User: What surface of the target does this minibinder cover? The target is an acyl carrier protein from Gemmiger.

Target sequence: MQYNDLLEILAEQFDCEPDDLTEDTDLTEDLGADELDATELAWNVGEGIGREVPQEDMAACRTVGDVWRYICENTWHTAQGSF

Starting binder: SEAIRRIFEAVRREARREEGRIIRAIERARRGNPEEARRRIARARELVPIVIARAEKRVRREMARGRFTPEEILRKALELVRFMASWIPRRYAQ

The two are predicted to dock like this:
């Protein structure tokens, strides 16, 4: 899953353009995310990385950058994710 | 279309099944306090229509895109309903 894929997921969920999003974009204050948005985002991210993502993990993310760091930390380990 | 109406009906049916599971989970967790159980059930039930609305929005979008067959869209929509609904008892049964 690439950073641009995350931007597309967010743009779709929050009805905005990918170009309007930065790593500092606040999910709650800028995009209006609530607890159910955190659930939906967890579903979308989980499909992208091939593992279940708990809602609580997305709810702990404040910004787009936080979500991306989560994805990087919870995607294939470098040694195991090498092709 | 007929396909989208059938999918919406299935989504709503699944959400009602999940609502029942949520209610029973809260009742089990709060057996010694029925007034608290009633309050938590009421709050949890308020979320069920929102789960339906988000699943239906996803269905409309996927039907318009044509990336998946209606059967695949249905399967994904039911999985989404179950996933979102599974969080509700974790939030409200404790």
């Amino acid at each position: 899953m690439q950073y641009n894929d995350l931007l597309e997921i967010l743009a779709e969920q929050f009805d905005c353009e990918p170009d309007d999003l930065t790593e500092d974009t606040d999910l709650t204050e800028d995009l209006g995310a609530d607890e159910l948005d955190a659930t939906e985002l967890a579903w979308n991210v989980g499909e992208g990385i091939g593992r279940e993502v708990p809602q609580e993990d997305m709810a702990a993310c404040r910004t787009v950058g936080d979500v991306w760091r989560y994805i990087c930390e919870n995607t294939w380990h470098t040694a195991q994710g090498s092709f | 279309s007929e396909a989208i109406r059938r999918i919406f009906e299935a989504v709503r049916r699944e959400a009602r099944r999940e609502e029942g599971r949520i209610i029973r989970a809260i009742e089990r967790a709060r057996r010694g306090n029925p007034e608290e159980a009633r309050r938590r059930i009421a709050r949890a039930r308020e979320l069920v229509p929102i789960v339906i609305a988000r699943a239906e929005k996803r269905v409309r979008r996927e039907m318009a895109r044509g990336r998946f067959t209606p059967e695949e869209i249905l399967r994904k929509a039911l999985e989404l309903v179950r996933f979102m609904a599974s969080w509700i008892p974790r939030r409200y049964a404790q």

Advisor: It covers a mostly helical, strongly acidic face. The target's L36, T39, A42 and W43 form a largely nonpolar strip, bordered by E12, D15, E35, D37, E40, E47 and E56. The binder lays its second and third helices across it. All structures and binding effects here are computed predictions, with no experimental measurement behind them.

User: Taking the starting binder as the parent sequence, what does R54N/W87R do?

Advisor: This mutant is far less likely to bind, by the model, and is dropped. In the parent, R54 on helix 2 forms salt bridges with the target's D34, D37 and E40, while W87 on helix 3 rests against the target's E35, L36 and Q55. The mutant has no reliable bound structure, and this pair cannot show which swap is responsible.

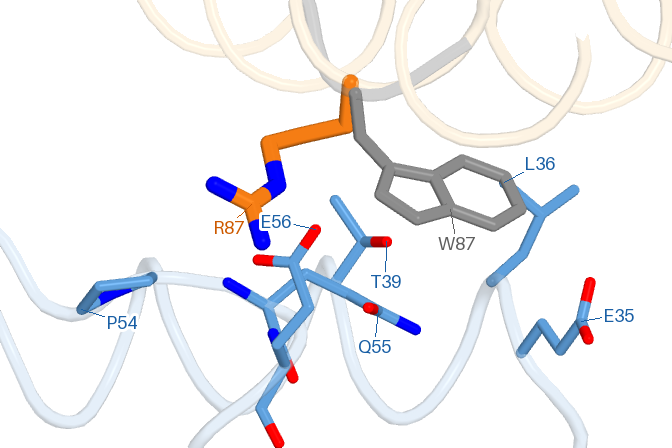
W87R overlaid on the parent's pose near the target's E35, L36 and Q55, with the old side chain gray, the new one orange and target residues blue. Only one of the repeated predictions is pictured each time, with dashes for its possible hydrogen bonds; the description keeps to bonds found in a majority of the models.

User: And R58K/P89K?

Advisor: Predicted affinity is much higher, and this becomes the parent sequence. On helix 2, K58 keeps arginine's hydrogen bond to the target's N44 but lacks its salt bridge to E47. Position 89, on helix 3, has no lasting target contact either way, so the contacts don't explain the gain. Replacing proline may steady the helix, and added positive charge may suit an acidic target, but neither swap can be credited alone.

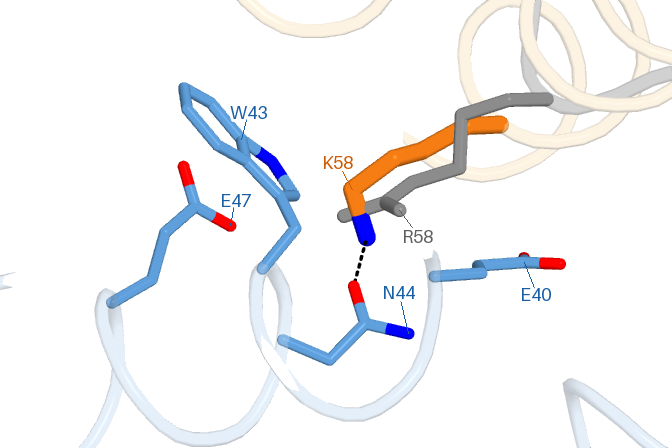
R58K beside the target's E40, W43, N44 and E47.

User: What about R90Y, on helix 3?

Advisor: It is expected to be a weaker binder, so R90 stays. Arginine forms a salt bridge with the target's E56, which tyrosine only grazes. The lost charge pairing is the likely cost.

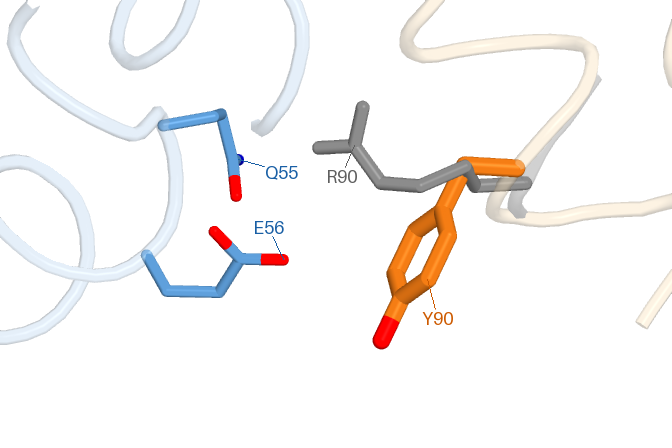
R90Y near the target's Q55 and E56.

User: How does V51F/K57H on helix 2 fare?

Advisor: The model makes it much less likely to bind, and the parent stands. V51 touches the target's L36, while K57 pairs with the target's D15 and hydrogen-bonds to the backbone of E12 and Q13. The mutant cannot be placed with confidence. Phenylalanine might crowd the interface, and histidine is shorter than lysine and mostly neutral, but their effects are not separated.

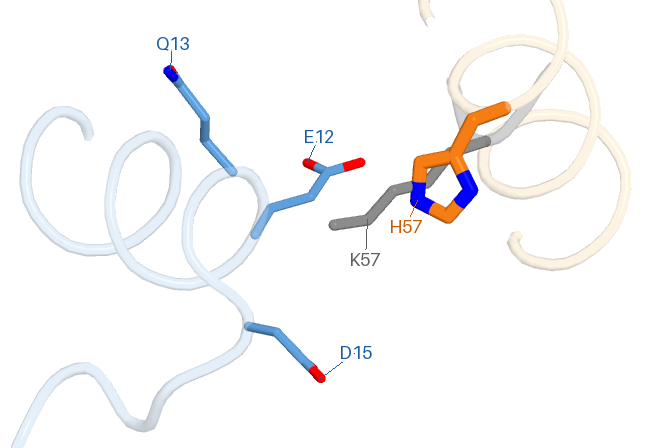
K57H near the target's E12, Q13 and D15.

User: What happens with W87R alone?

Advisor: Predicted affinity is far lower, so W87 is kept. Its broad ring lies against the target's E35, L36 and Q55 and donates a hydrogen bond to Q55. With arginine, no dependable complex emerges. Despite the acids nearby, positive charge apparently cannot replace that ring. This swap could account for the R54N/W87R result, leaving the effect of R54N unknown.

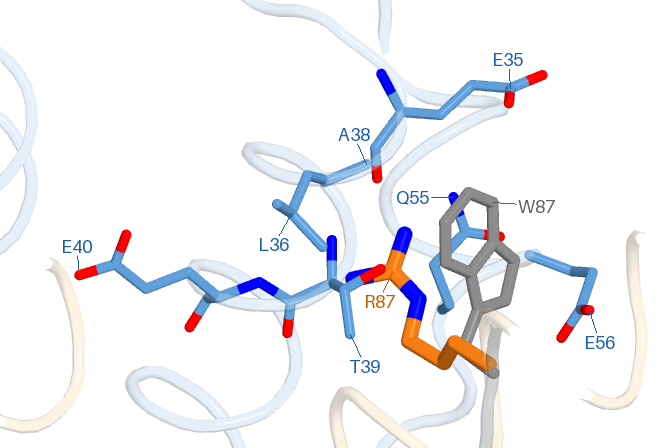
W87R overlaid on the parent's pose, by the target's E35, L36, T39 and Q55.

User: And K58Q?

Advisor: A weaker binder is expected, and lysine remains. Glutamine keeps the hydrogen bond to the target's N44 and adds one to E40, but it is neutral. Beside these acidic residues, charge seems to be worth more than extra hydrogen bonding.

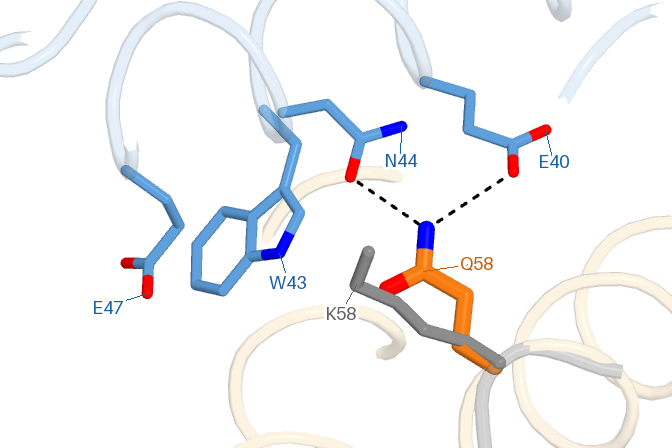
K58Q among the target's E40, W43, N44 and E47.

User: What does R91V do, near the end of helix 3?

Advisor: It lowers predicted affinity and is not kept. R91 forms a salt bridge with the target's E35. Valine, short and uncharged, makes no lasting contact with the target, which probably explains the drop.

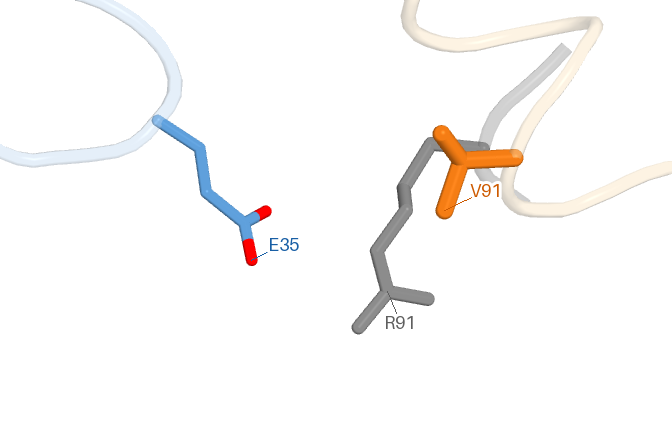
R91V near the target's E35.

User: How about E79G, also on helix 3?

Advisor: This mutant is more likely to bind, by the model, and becomes the parent sequence. E79 leans against the target's W43, whereas glycine hardly reaches it, so the contacts don't account for the gain. Removing a negative charge that faces an acidic protein may outweigh both the lost contact and glycine's usual cost to a helix.

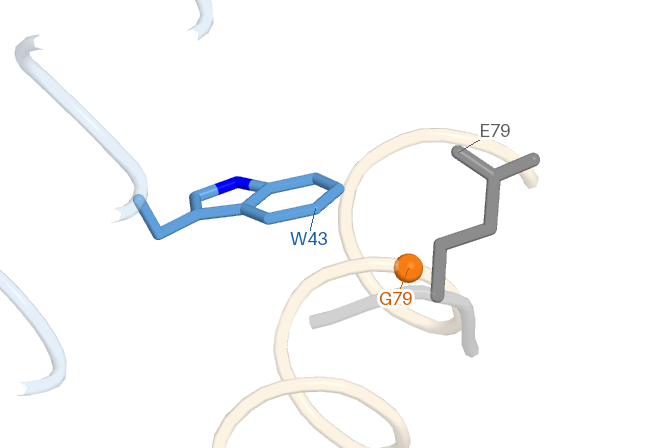
E79G beside the target's W43.

User: And R91K?

Advisor: Predicted affinity is essentially unchanged, and the parent keeps R91. Lysine preserves the salt bridge with the target's E35. Together with the valine result, this suggests that a long, positive side chain is what counts.

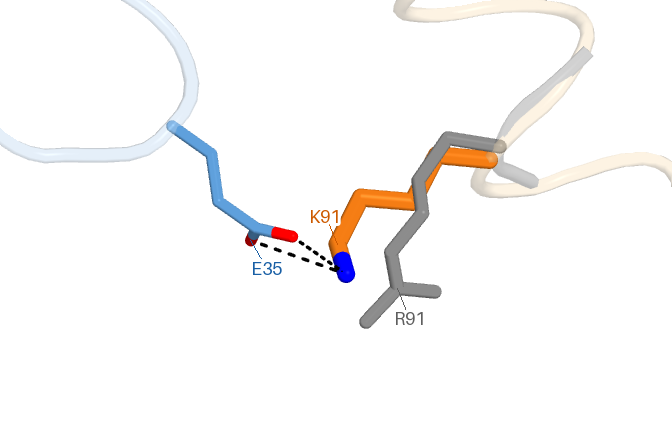
R91K near the target's E35.

User: What comes of M84R, on helix 3?

Advisor: It is expected to be a far weaker binder and is discarded. M84 nestles against the target's L36 and T39, and the arginine mutant has no trustworthy bound arrangement. A charge on this nonpolar patch would probably be cut off from water, which is costly even on an acidic target.

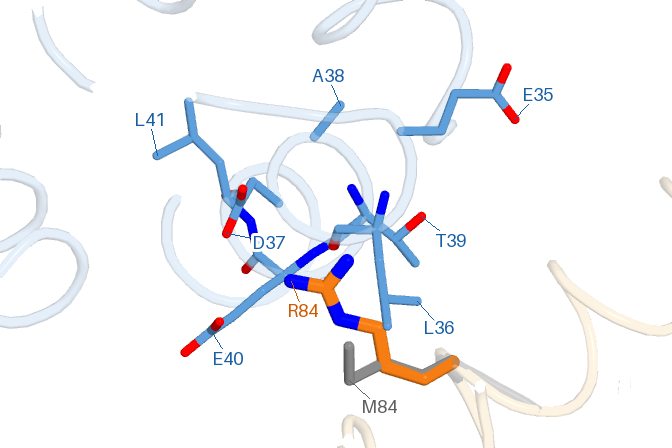
M84R overlaid on the parent's pose, near the target's L36, T39 and E40.

User: What about R54H?

Advisor: Binding is much less likely, by the model, so R54 stays. Arginine forms salt bridges with the target's D37 and E40. Histidine touches L36 and D37 and hydrogen-bonds to E40, but supplies no charge pairing. Elsewhere, the binder's V51 and M84 gain contacts, while K57 loses its bond to the target's E12 backbone and W87 loses touch with T39. This acidic cluster appears to need a full positive charge.

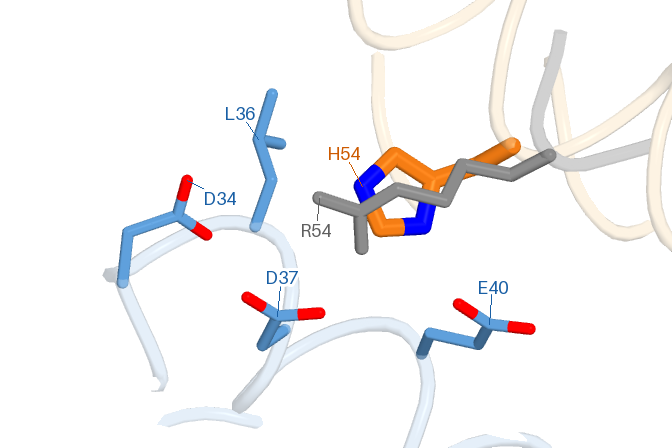
R54H among the target's D34, L36, D37 and E40.

User: And I50W, on helix 2?

Advisor: Predicted affinity is lower, and I50 is retained. Both side chains rest against the target's L36, so the contacts offer no clear reason. Tryptophan finds no new partner and may simply fit less comfortably.

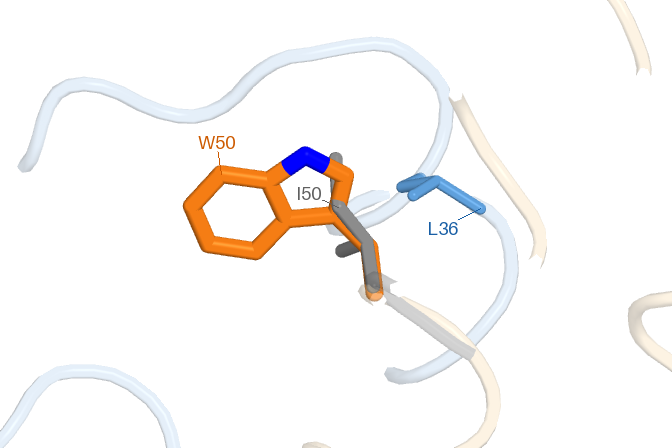
I50W beside the target's L36.

User: How does K89R compare?

Advisor: It is about as likely to bind as the parent, by the model, and K89 remains. Neither side chain holds a contact with the target, and the charge is the same, which fits the neutral result.

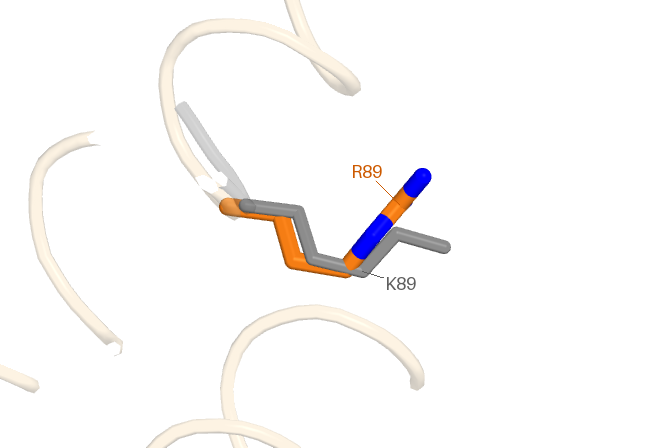
K89R, with no target residue close enough to be drawn.

User: What does F83L/R91Q on helix 3 give?

Advisor: The mutant is expected to bind far more weakly and is set aside. F83 spans the target's T39, A42, W43 and E52, while leucine reaches only T39 and W43. Q91 loses the salt bridge to the target's E35. The binder's R54 gains contacts around D34, L36 and D37, but W87 slips away from T39. Either swap could contribute, and their shares are unknown.

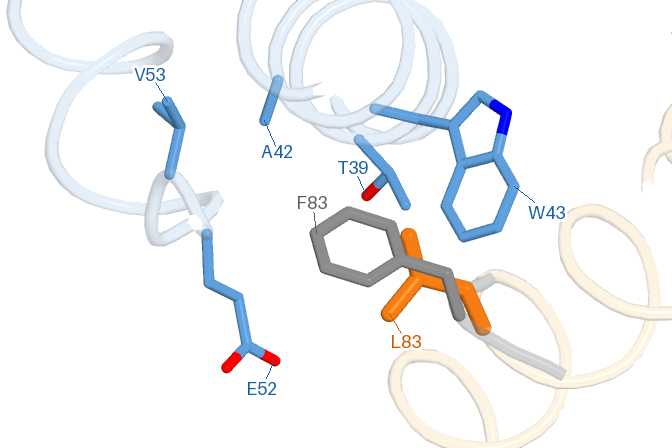
F83L against the target's T39, A42, W43 and E52.

User: And F83Q by itself?

Advisor: Predicted affinity falls sharply, so F83 stays. Like leucine, glutamine touches the target's T39 and W43 but misses A42 and E52. Among other shifts, the binder's W87 loses its T39 contact and its hydrogen bond to Q55. The phenyl ring seems to fill this nonpolar site and may help seat the neighboring turn of helix 3.

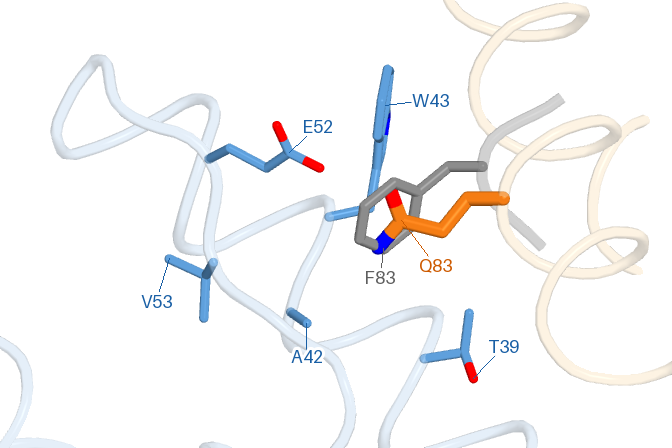
F83Q against the target's T39, A42, W43 and E52.

User: What about K76Y, earlier in that helix?

Advisor: It is less likely to bind, by the model, and is not carried forward. K76 forms a salt bridge with the target's E47. Tyrosine instead lies against W43 and E47 and hydrogen-bonds to N44. Meanwhile the binder's K58, which in this parent engages N44 and E47, leaves them for E12. The new contacts apparently do not repay the lost charge pairing.

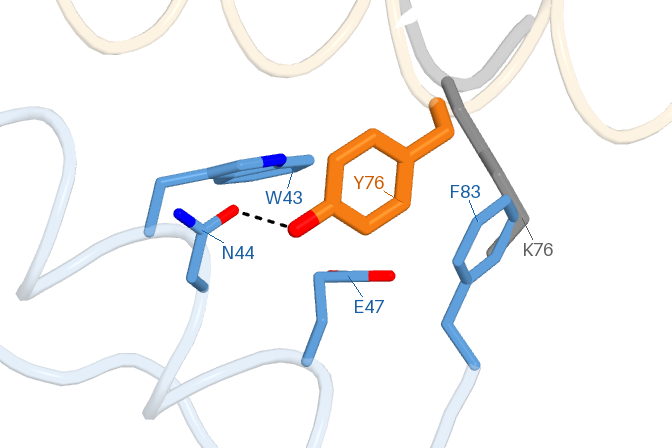
K76Y near the target's W43, N44 and E47.

User: How does R91I do?

Advisor: The model expects a weaker binder, so R91 stays. Like valine, isoleucine gives up the salt bridge to the target's E35 and finds no stable contact in its place. Extra nonpolar bulk does not seem to substitute for charge here.

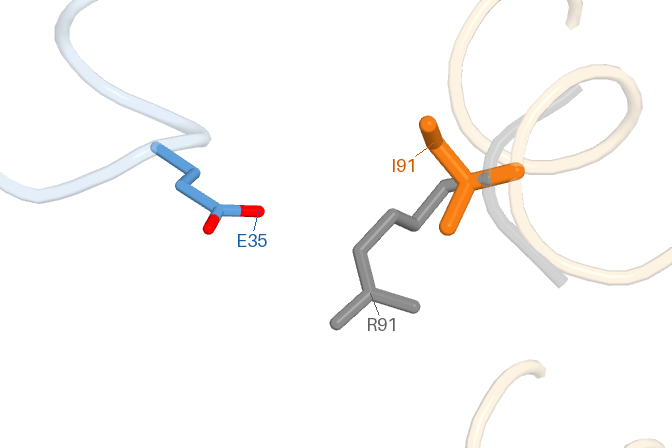
R91I near the target's E35.

User: And L80F, on helix 3?

Advisor: Predicted affinity is higher, making this the parent sequence. Leucine touches the target's W43, and phenylalanine extends that contact to E40. The binder's M84 also reaches E40, and K58 moves its salt bridge from E47 to E40, although R54 lies less snugly against E40. The larger ring plausibly fills space beside W43 and helps its neighbors settle.

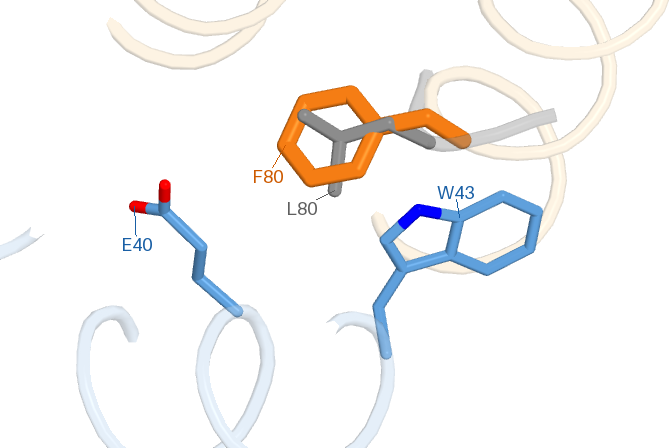
L80F beside the target's E40 and W43.

User: Which design comes out best overall?

Advisor: The one carrying R58K/E79G/L80F/P89K. Its predicted affinity is far higher than the starting binder's, and its interface is modelled with confidence.

Final binder: SEAIRRIFEAVRREARREEGRIIRAIERARRGNPEEARRRIARARELVPIVIARAEKKVRREMARGRFTPEEILRKALGFVRFMASWIKRRYAQ

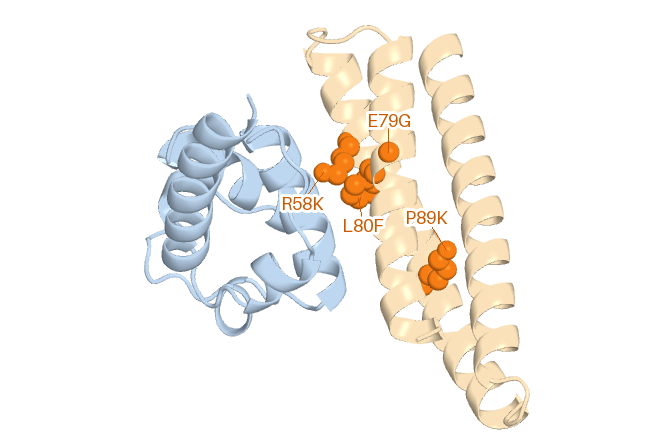
The whole final complex, with the target pale blue, the binder pale orange and side chains that differ from the start as orange spheres.

User: So what does this target want from a binder?

Advisor: The predictions favor a nonpolar center ringed by positive charge. On binder helix 3, aromatic F80, F83 and W87 and nonpolar M84 cover the target's strip from L36 to W43. On helix 2, isoleucine suits position 50 better than tryptophan.

Around that center, they favor long basic side chains on the binder: R54 for the target's D37 and E40, K58 for E40 and N44, K76 for E47, R90 for E56, and arginine or lysine at 91 for E35. The binder's K57, R61 and R65 also pair with the target's D15 or E12, though no swap isolates their value. Glycine is preferred to glutamate at binder position 79, and lysine and arginine serve equally at 89.

The predictions argue against putting arginine at 84 or 87, trading the ring at 83 for a smaller polar side chain, and replacing the surrounding positive charges with neutral residues, even ones that make new contacts.